# Substitutions in a minibinder against GemA

A histidine stands among exposed leucines on a helical face of the GemA protein from Desulfuromonadales, offering a polar foothold to a 94-residue minibinder. All structures and binding effects described here were computed rather than measured.

Target sequence: MPSRSDLAKIHIAKKELGLDDATYRGILRNRYHRDSAAGLSVPEAADLLELFRAKGWRPASLRQLGLLHLLWHQLEVGGAVRHPEEGALTAFIEHVTGRSDLRRLTVREASRVIEMLKKWRERVETEKRRH

Starting binder: MTLAERALRYIARIYRETERIERAVVAASRGTPEDRRVIRLIRLDLRFLRIMYRFVVAHDNNPGSDDDLRFLREILARNAETVRRVARRVPAAA

Folding the sequences together gives this model.
Amino acid sequence: MPSRSDLAKIHIAKKELGLDDATYRGILRNRYHRDSAAGLSVPEAADLLELFRAKGWRPASLRQLGLLHLLWHQLEVGGAVRHPEEGALTAFIEHVTGRSDLRRLTVREASRVIEMLKKWRERVETEKRRH
Amino acid sequence: MTLAERALRYIARIYRETERIERAVVAASRGTPEDRRVIRLIRLDLRFLRIMYRFVVAHDNNPGSDDDLRFLREILARNAETVRRVARRVPAAA
């Protein structure tokens, strides 16, 4: 029987991947012969989480956290963030990804934020070099 | 020790160091616009470190590899050096 943590991760991953109920139930029936996630064995729950990870669901990595810190820090120190309020980074991430809970940021979401910050840094560097 | 726990320890160390610098800069500040800007920059870095710490706590053992931890530590060390450099703009805050 899966842990409550594993069941929660399965629920979150299903939602993040945008799987409709029919597709999700199909996976449970066809791959595992189960009607619900609660009916999975511990190894089957681990396998489902790995399948979801292969499809792109993963929490943001330490590398991505470091890059977020570096890029935001560079923009802040360089004066590009005009209203550097406590919630400015959170608001930016929510604008880019729709995620209000940064503790649950995924690899895909973090990658999008990092690319947007890199583009912002490029624009700032280009403006400095124009003169 | 897990990779996450090692990351948390390093983030906490940098946070405490940055907090000490913030306190010293506040104490040395003469209230000038430049001094206030320096304090604001340091406080923004403290906020980011808190967010990063809470993020790693929320993700039990999925922080990546030893290489990712080394990269994180290098970035945190680089940013901490920048904070020390910015803090020197406030005289007697060394």
């Amino acid at each position: 029987m899966p842990s409550r943590s594993d069941l929660a991760k399965i629920h979150i991953a299903k939602k993040e991947l945008g799987l409709d109920d029919a597709t999700y139930r199909g996976i449970l029936r066809n791959r595992y012969h189960r009607d619900s996630a609660a009916g999975l064995s511990v190894p089957e729950a681990a396998d489902l989480l790995e399948l979801f990870r292969a499809k792109g669901w993963r929490p943001a990595s330490l590398r991505q956290l470091g890059l977020l810190h570096l890029l935001w820090h560079q923009l802040e120190v360089g004066g590009a963030v005009r209203h550097p309020e406590e919630g400015a980074l959170t608001a930016f991430i929510e604008h880019v990804t729709g995620r209000s809970d940064l503790r649950r940021l995924t690899v895909r979401e973090a990658s999008r934020v990092i690319e947007m910050l890199k583009k912002w840094r490029e624009r700032v560097e280009t403006e400095k070099r124009r003169h | 020790m897990t990779l996450a726990e090692r990351a948390l320890r390093y983030i906490a160390r940098i946070y405490r160091e940055t907090e000490r610098i913030e306190r010293a800069v506040v104490a040395a500040s003469r209230g000038t616009p430049e001094d206030r800007r320096v304090i604001r920059l340091i406080r923004l870095d403290l906020r980011f470190l808190r967010i990063m710490y809470r993020f790693v706590v929320a993700h039990d053992n999925n922080p990546g590899s030893d290489d990712d931890l080394r990269f994180l530590r290098e970035i945190l060390a680089r940013n901490a050096e920048t904070v020390r450099r910015v803090a020197r703009r406030v005289p007697a805050a060394a």

That histidine, target His73, initially met binder Asp45 on helix 2 and Asn79 on helix 3.

## Step 1: Asn62Asp/Pro63Asp

Asn62Asp/Pro63Asp left predicted affinity about level with the start, which remained the running best. These binder loop positions had scarcely reached the target. Asp62 now rested against target Leu62 and Asp63 grazed target Arg53, without evident benefit.

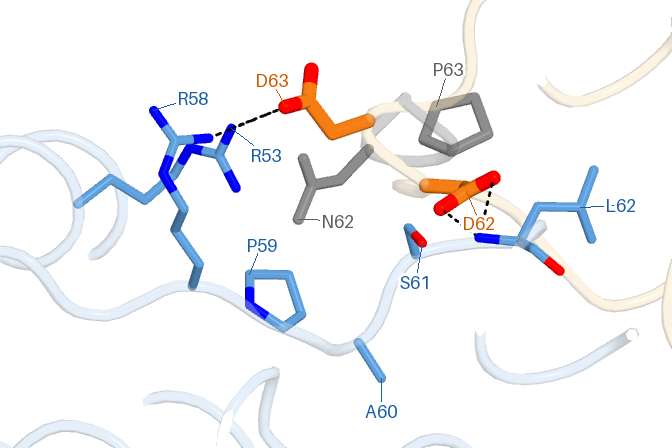
Asn62Asp/Pro63Asp, with old side chains gray, new ones orange, and target residues including Arg53 and Leu62 blue. In every panel, a dashed line is a polar contact in that particular model; a bond that most other predictions lack is treated as absent in the text.

## Step 2: Arg47Lys/Thr82Met

Predicted affinity hardly moved with Arg47Lys/Thr82Met, and the pair was dropped. On helix 2, Lys47 formed a salt bridge with target Glu76 and bonded to the target backbone at Pro84 instead of Glu86. On helix 3, Met82 lost threonine's contact with target Val77.

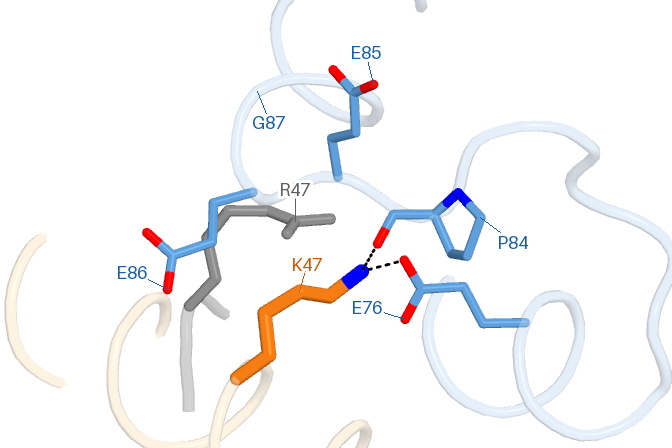
Arg47Lys beside target Glu76, Pro84 and Glu86.

## Step 3: Leu41His/Asn79Glu

Leu41His/Asn79Glu increased predicted affinity greatly and became the running best. His41, on helix 2, settled against target Val77, which leucine had only brushed. Glu79 hydrogen-bonded to target His73 instead of His69 and lay against target Leu70. The pose shifted, and binder Arg40 bonded to the backbone of target Glu76 and Val77. Neither substitution could be credited alone.

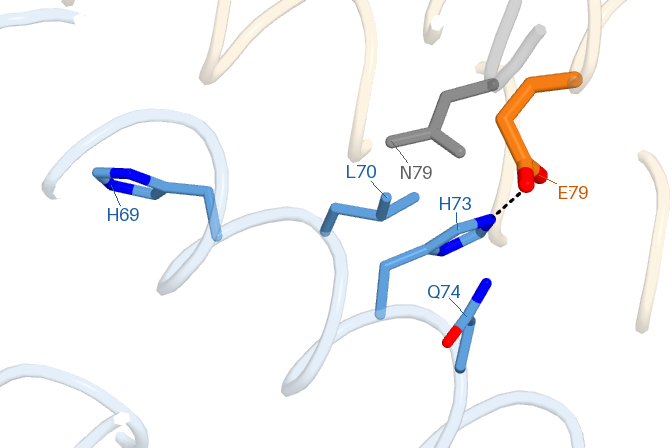
Asn79Glu among target His69, Leu70, His73 and Gln74.

## Step 4: Ile75Val/Glu79His

With Ile75Val/Glu79His, predicted affinity was far lower than for the running best. Val75, on helix 3, still met target Leu70, but His79 lost that contact and the hydrogen bond to target His73. Binder Arg40's backbone bonds also disappeared. A smaller side chain beside a bulkier ring may have unsettled the fit.

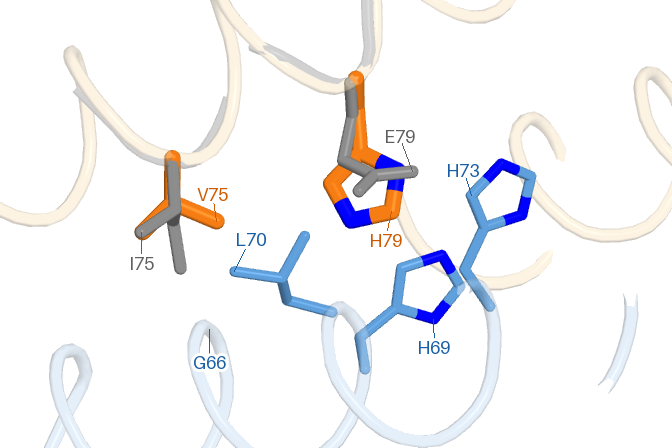
Ile75Val/Glu79His near target Leu70 and His73, with the old binder laid onto the new pose.

## Step 5: His41Ile/Asn62Met

His41Ile/Asn62Met decreased predicted affinity. Ile41 kept the contact with target Val77, and Met62 leaned on target Leu62 and Leu65. Binder Arg40, however, lost its backbone bonds and Phe55 left target Leu62, perhaps outweighing the added nonpolar contact.

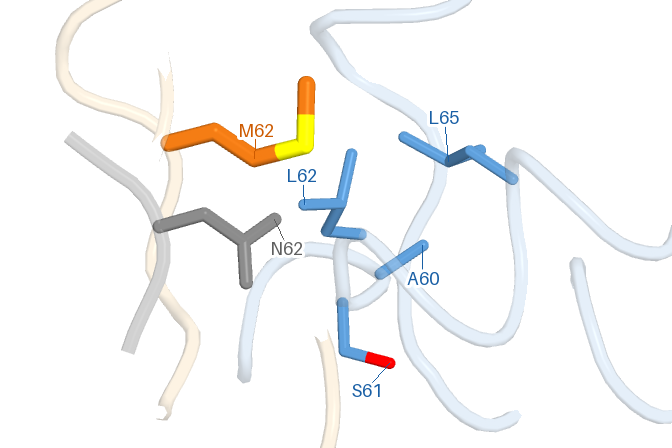
Asn62Met beside target Leu62 and Leu65.

## Step 6: Arg40Ile/Phe71Met

A large decrease in predicted affinity followed Arg40Ile/Phe71Met. Isoleucine could not replace arginine's hydrogen bonds to target Glu76 and Val77. On helix 3, Met71 still met target Arg63 but lost the aromatic ring's contact with target Leu67. Either loss could have mattered.

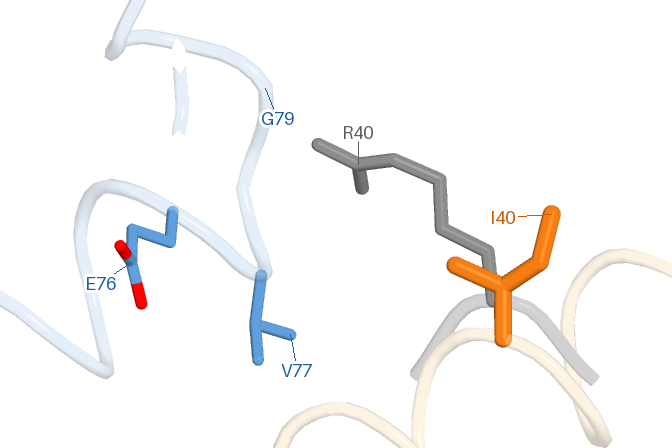
Arg40Ile near target Glu76, Val77 and Gly79.

## Step 7: Asn62Ser/Asp68Gln

Predicted affinity was lower with Asn62Ser/Asp68Gln. Ser62 gave up only glancing contacts. Gln68, on helix 3, stayed against target Leu62 and Arg63 but, being neutral, lost aspartate's salt bridge to that arginine, which seemed the likelier cause.

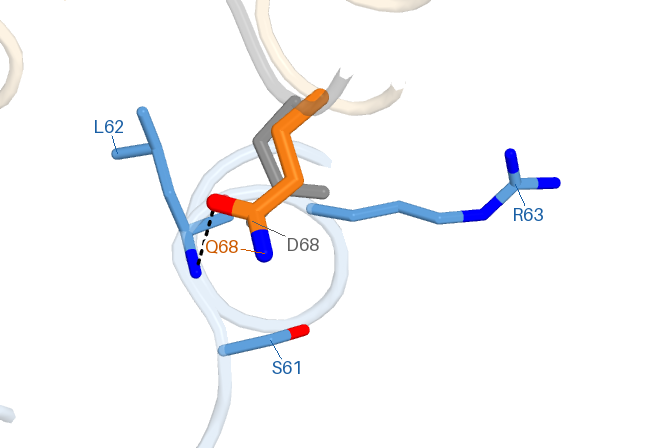
Asp68Gln beside target Ser61, Leu62 and Arg63.

## Step 8: Arg40Glu/Ala92Arg

Arg40Glu/Ala92Arg lowered predicted affinity. Binder loop position 92 made no lasting contact before or after. Glu40 lost the bonds to the target backbone, and its negative charge may have been unwelcome near target Glu76.

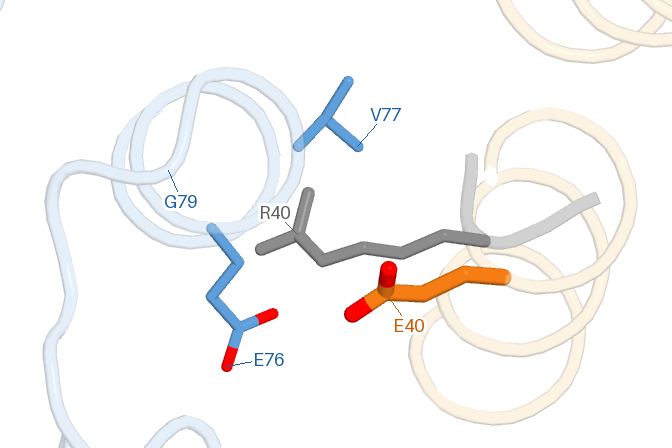
Arg40Glu near target Glu76, Val77 and Gly79.

## Step 9: Arg47Lys/Leu72Ile

Predicted affinity was higher with Arg47Lys/Leu72Ile, and both were carried forward. Lys47 preserved the salt bridge to target Glu76 and the backbone bond to target Pro84 that arginine made in this pose. Ile72, on helix 3, touched target Leu62 more lightly than leucine had. The contacts did not explain the gain.

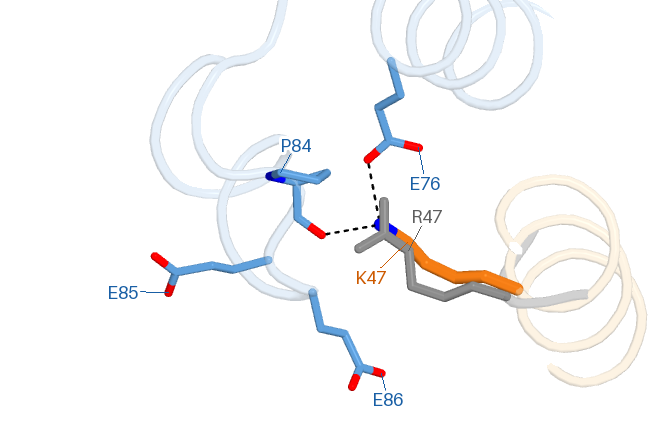
Arg47Lys with target Glu76 and Pro84.

## Step 10: Arg40Lys/Glu79Thr

Arg40Lys/Glu79Thr left predicted affinity essentially unchanged and was not kept. Neither new side chain held a steady contact, so the hydrogen bonds of binder Arg40 and Glu79 appeared dispensable. Given the isoleucine and glutamate results, positive charge may have been what counted at position 40.

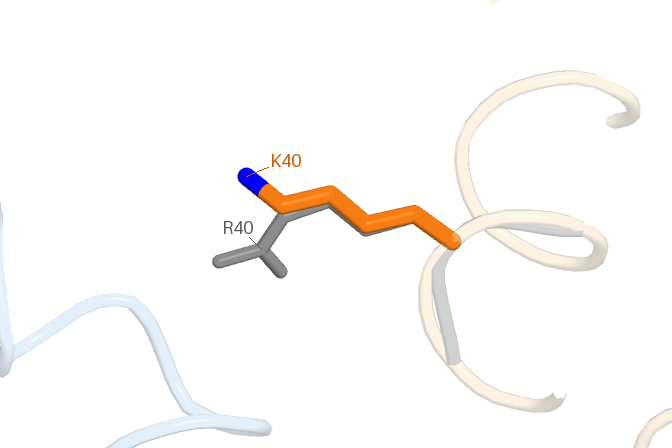
Arg40Lys, with the old binder laid onto the new pose and no target residue near enough to draw.

## Step 11: Phe55Leu/Thr82Lys

Phe55Leu/Thr82Lys increased predicted affinity, giving a new running best. Leu55, on helix 2, kept phenylalanine's contacts with target Leu62 and Leu65 but left target Gly66 and His69, while binder Met52 moved onto that glycine. Lys82 grazed target Gln74, which replaced His73 as the hydrogen-bond partner of binder Glu79. The smaller leucine may have eased the fit, though its effect was not isolated.

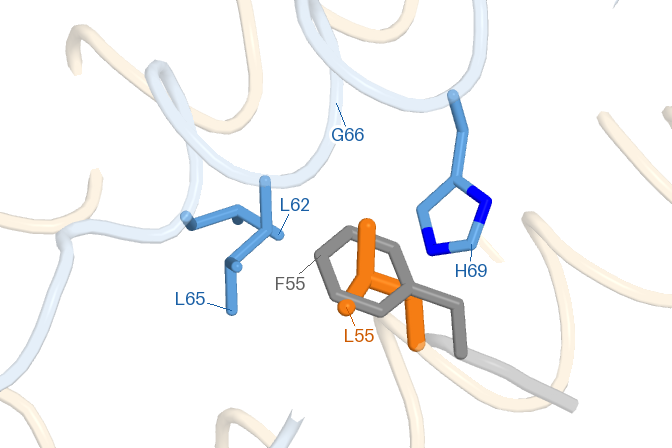
Phe55Leu among target Leu62, Leu65, Gly66 and His69.

## Step 12: Asp45Tyr/Arg54Lys

Predicted affinity decreased with Asp45Tyr/Arg54Lys. Tyr45 still touched target His73 but lost aspartate's hydrogen bond, plausibly the main cost. Farther along helix 2, Lys54 lost a faint contact with target Glu86. A new salt bridge from binder Asp60 to target Lys9 did not compensate.

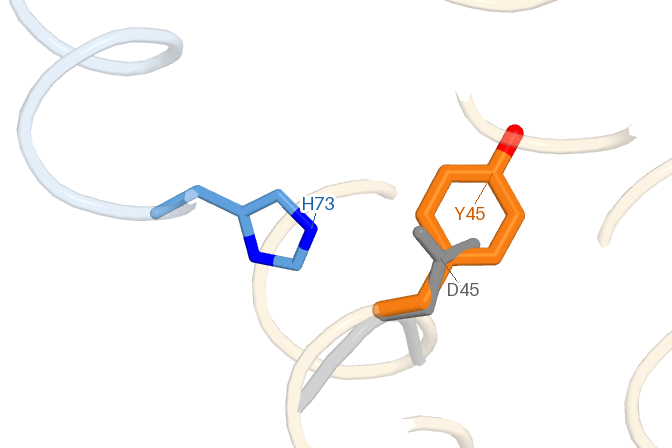
Asp45Tyr beside target His73, with the old binder laid onto the new pose.

## Step 13: Leu44Met/Glu79Ile

Leu44Met/Glu79Ile gave much lower predicted affinity. Leu44, on helix 2, had covered target Glu76 and Val77, and Glu79 had bonded to target Gln74. The variant could not be placed reliably, so its contacts offered no explanation.

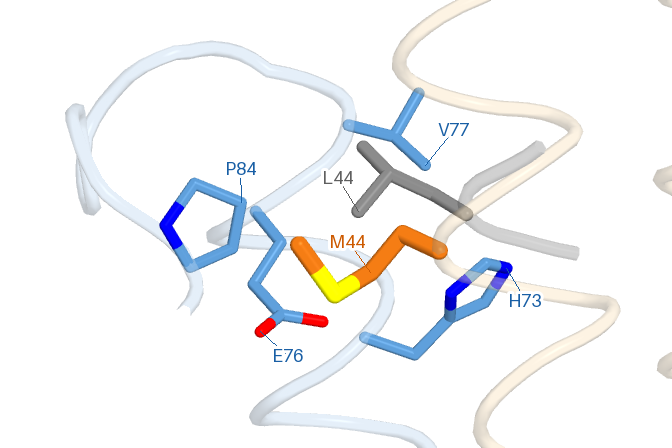
Leu44Met near target Glu76 and Val77, with the variant laid onto the earlier pose.

## Step 14: Ile51Leu/Glu79Tyr

For Ile51Leu/Glu79Tyr, predicted affinity was lower. Position 51, on helix 2, stayed against target His69. Tyr79 bonded to target His73 instead of Gln74, while binder Asp45 lost its packing against that histidine, suggesting that the ring crowded the site.

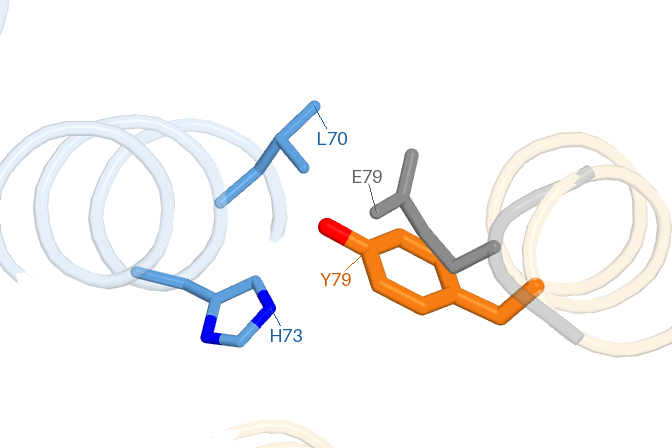
Glu79Tyr beside target Leu70 and His73, with the old binder laid onto the new pose.

## Step 15: Ile51Met/Asn62Gly

Ile51Met/Asn62Gly made little difference to predicted affinity, and the running best stood. The longer Met51 reached target Glu86 as well as His69, while binder position 62 remained clear of the target.

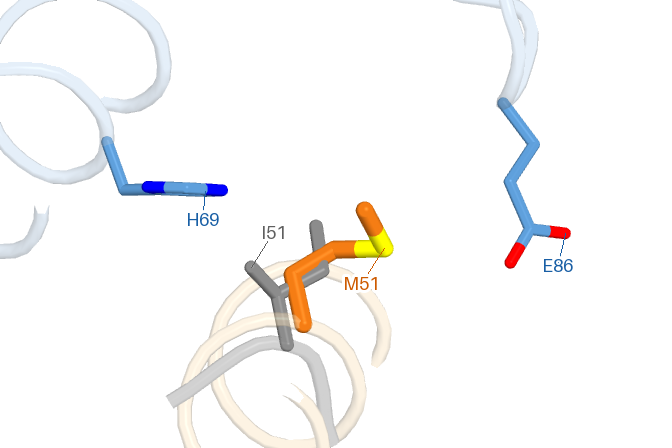
Ile51Met with target His69 and Glu86.

## Step 16: Asp68Tyr/Lys82Thr

Asp68Tyr/Lys82Thr brought a decrease in predicted affinity. Tyr68 lost the salt bridge and backbone bond to target Arg63, and Thr82 fell short of target Gln74. The pose shifted, drawing binder His59, Leu69 and Ile72 off target Leu62. As in step 7, the result suggested a preference for an acid at position 68.

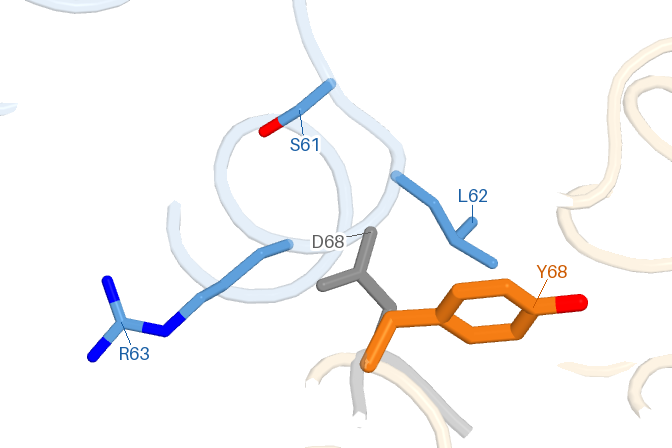
Asp68Tyr beside target Ser61, Leu62 and Arg63.

## What the target wanted

The best design came from step 11 and carried Leu41His/Arg47Lys/Phe55Leu/Leu72Ile/Asn79Glu/Thr82Lys. Its predicted affinity was far higher than the start's, and its interface was modelled with confidence.

Final binder: MTLAERALRYIARIYRETERIERAVVAASRGTPEDRRVIRHIRLDLKFLRIMYRLVVAHDNNPGSDDDLRFIREILAREAEKVRRVARRVPAAA

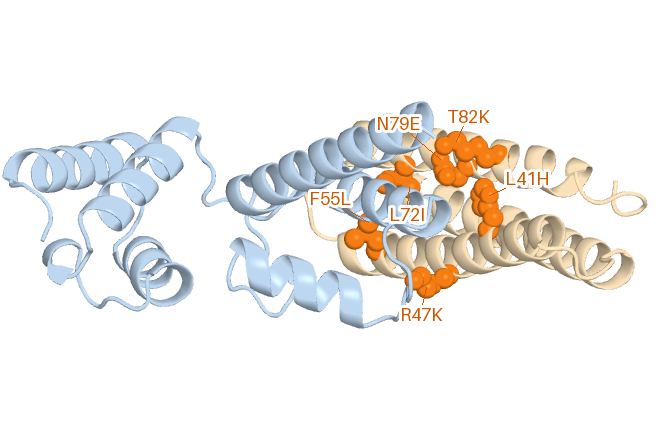
The final complex, with the target pale blue, the binder pale orange and side chains differing from the start as orange spheres.

The predictions favored a nonpolar core along the target's helical face. Binder Leu55, Leu69 and Ile72 gathered around target Leu62, Met52 and Phe71 covered target Gly66 and Leu67 respectively, and Phe48 and Ile75 met target Leu70. At the far end, binder Leu44 and His41 lay against target Val77.

Around that core, they favored Asp68 facing target Arg63, Asp45 bonding to target His73, Lys47 paired with target Glu76, and a positive side chain at binder position 40. Binder position 79 accepted glutamate or the small, polar threonine.

Predicted affinity was lower in variants that replaced either aspartate, removed the positive charge at 40, or put a ring or isoleucine at 79. Extra contact from binder position 62 brought no evident reward. Because substitutions always came in pairs, these single-position preferences remained inferences.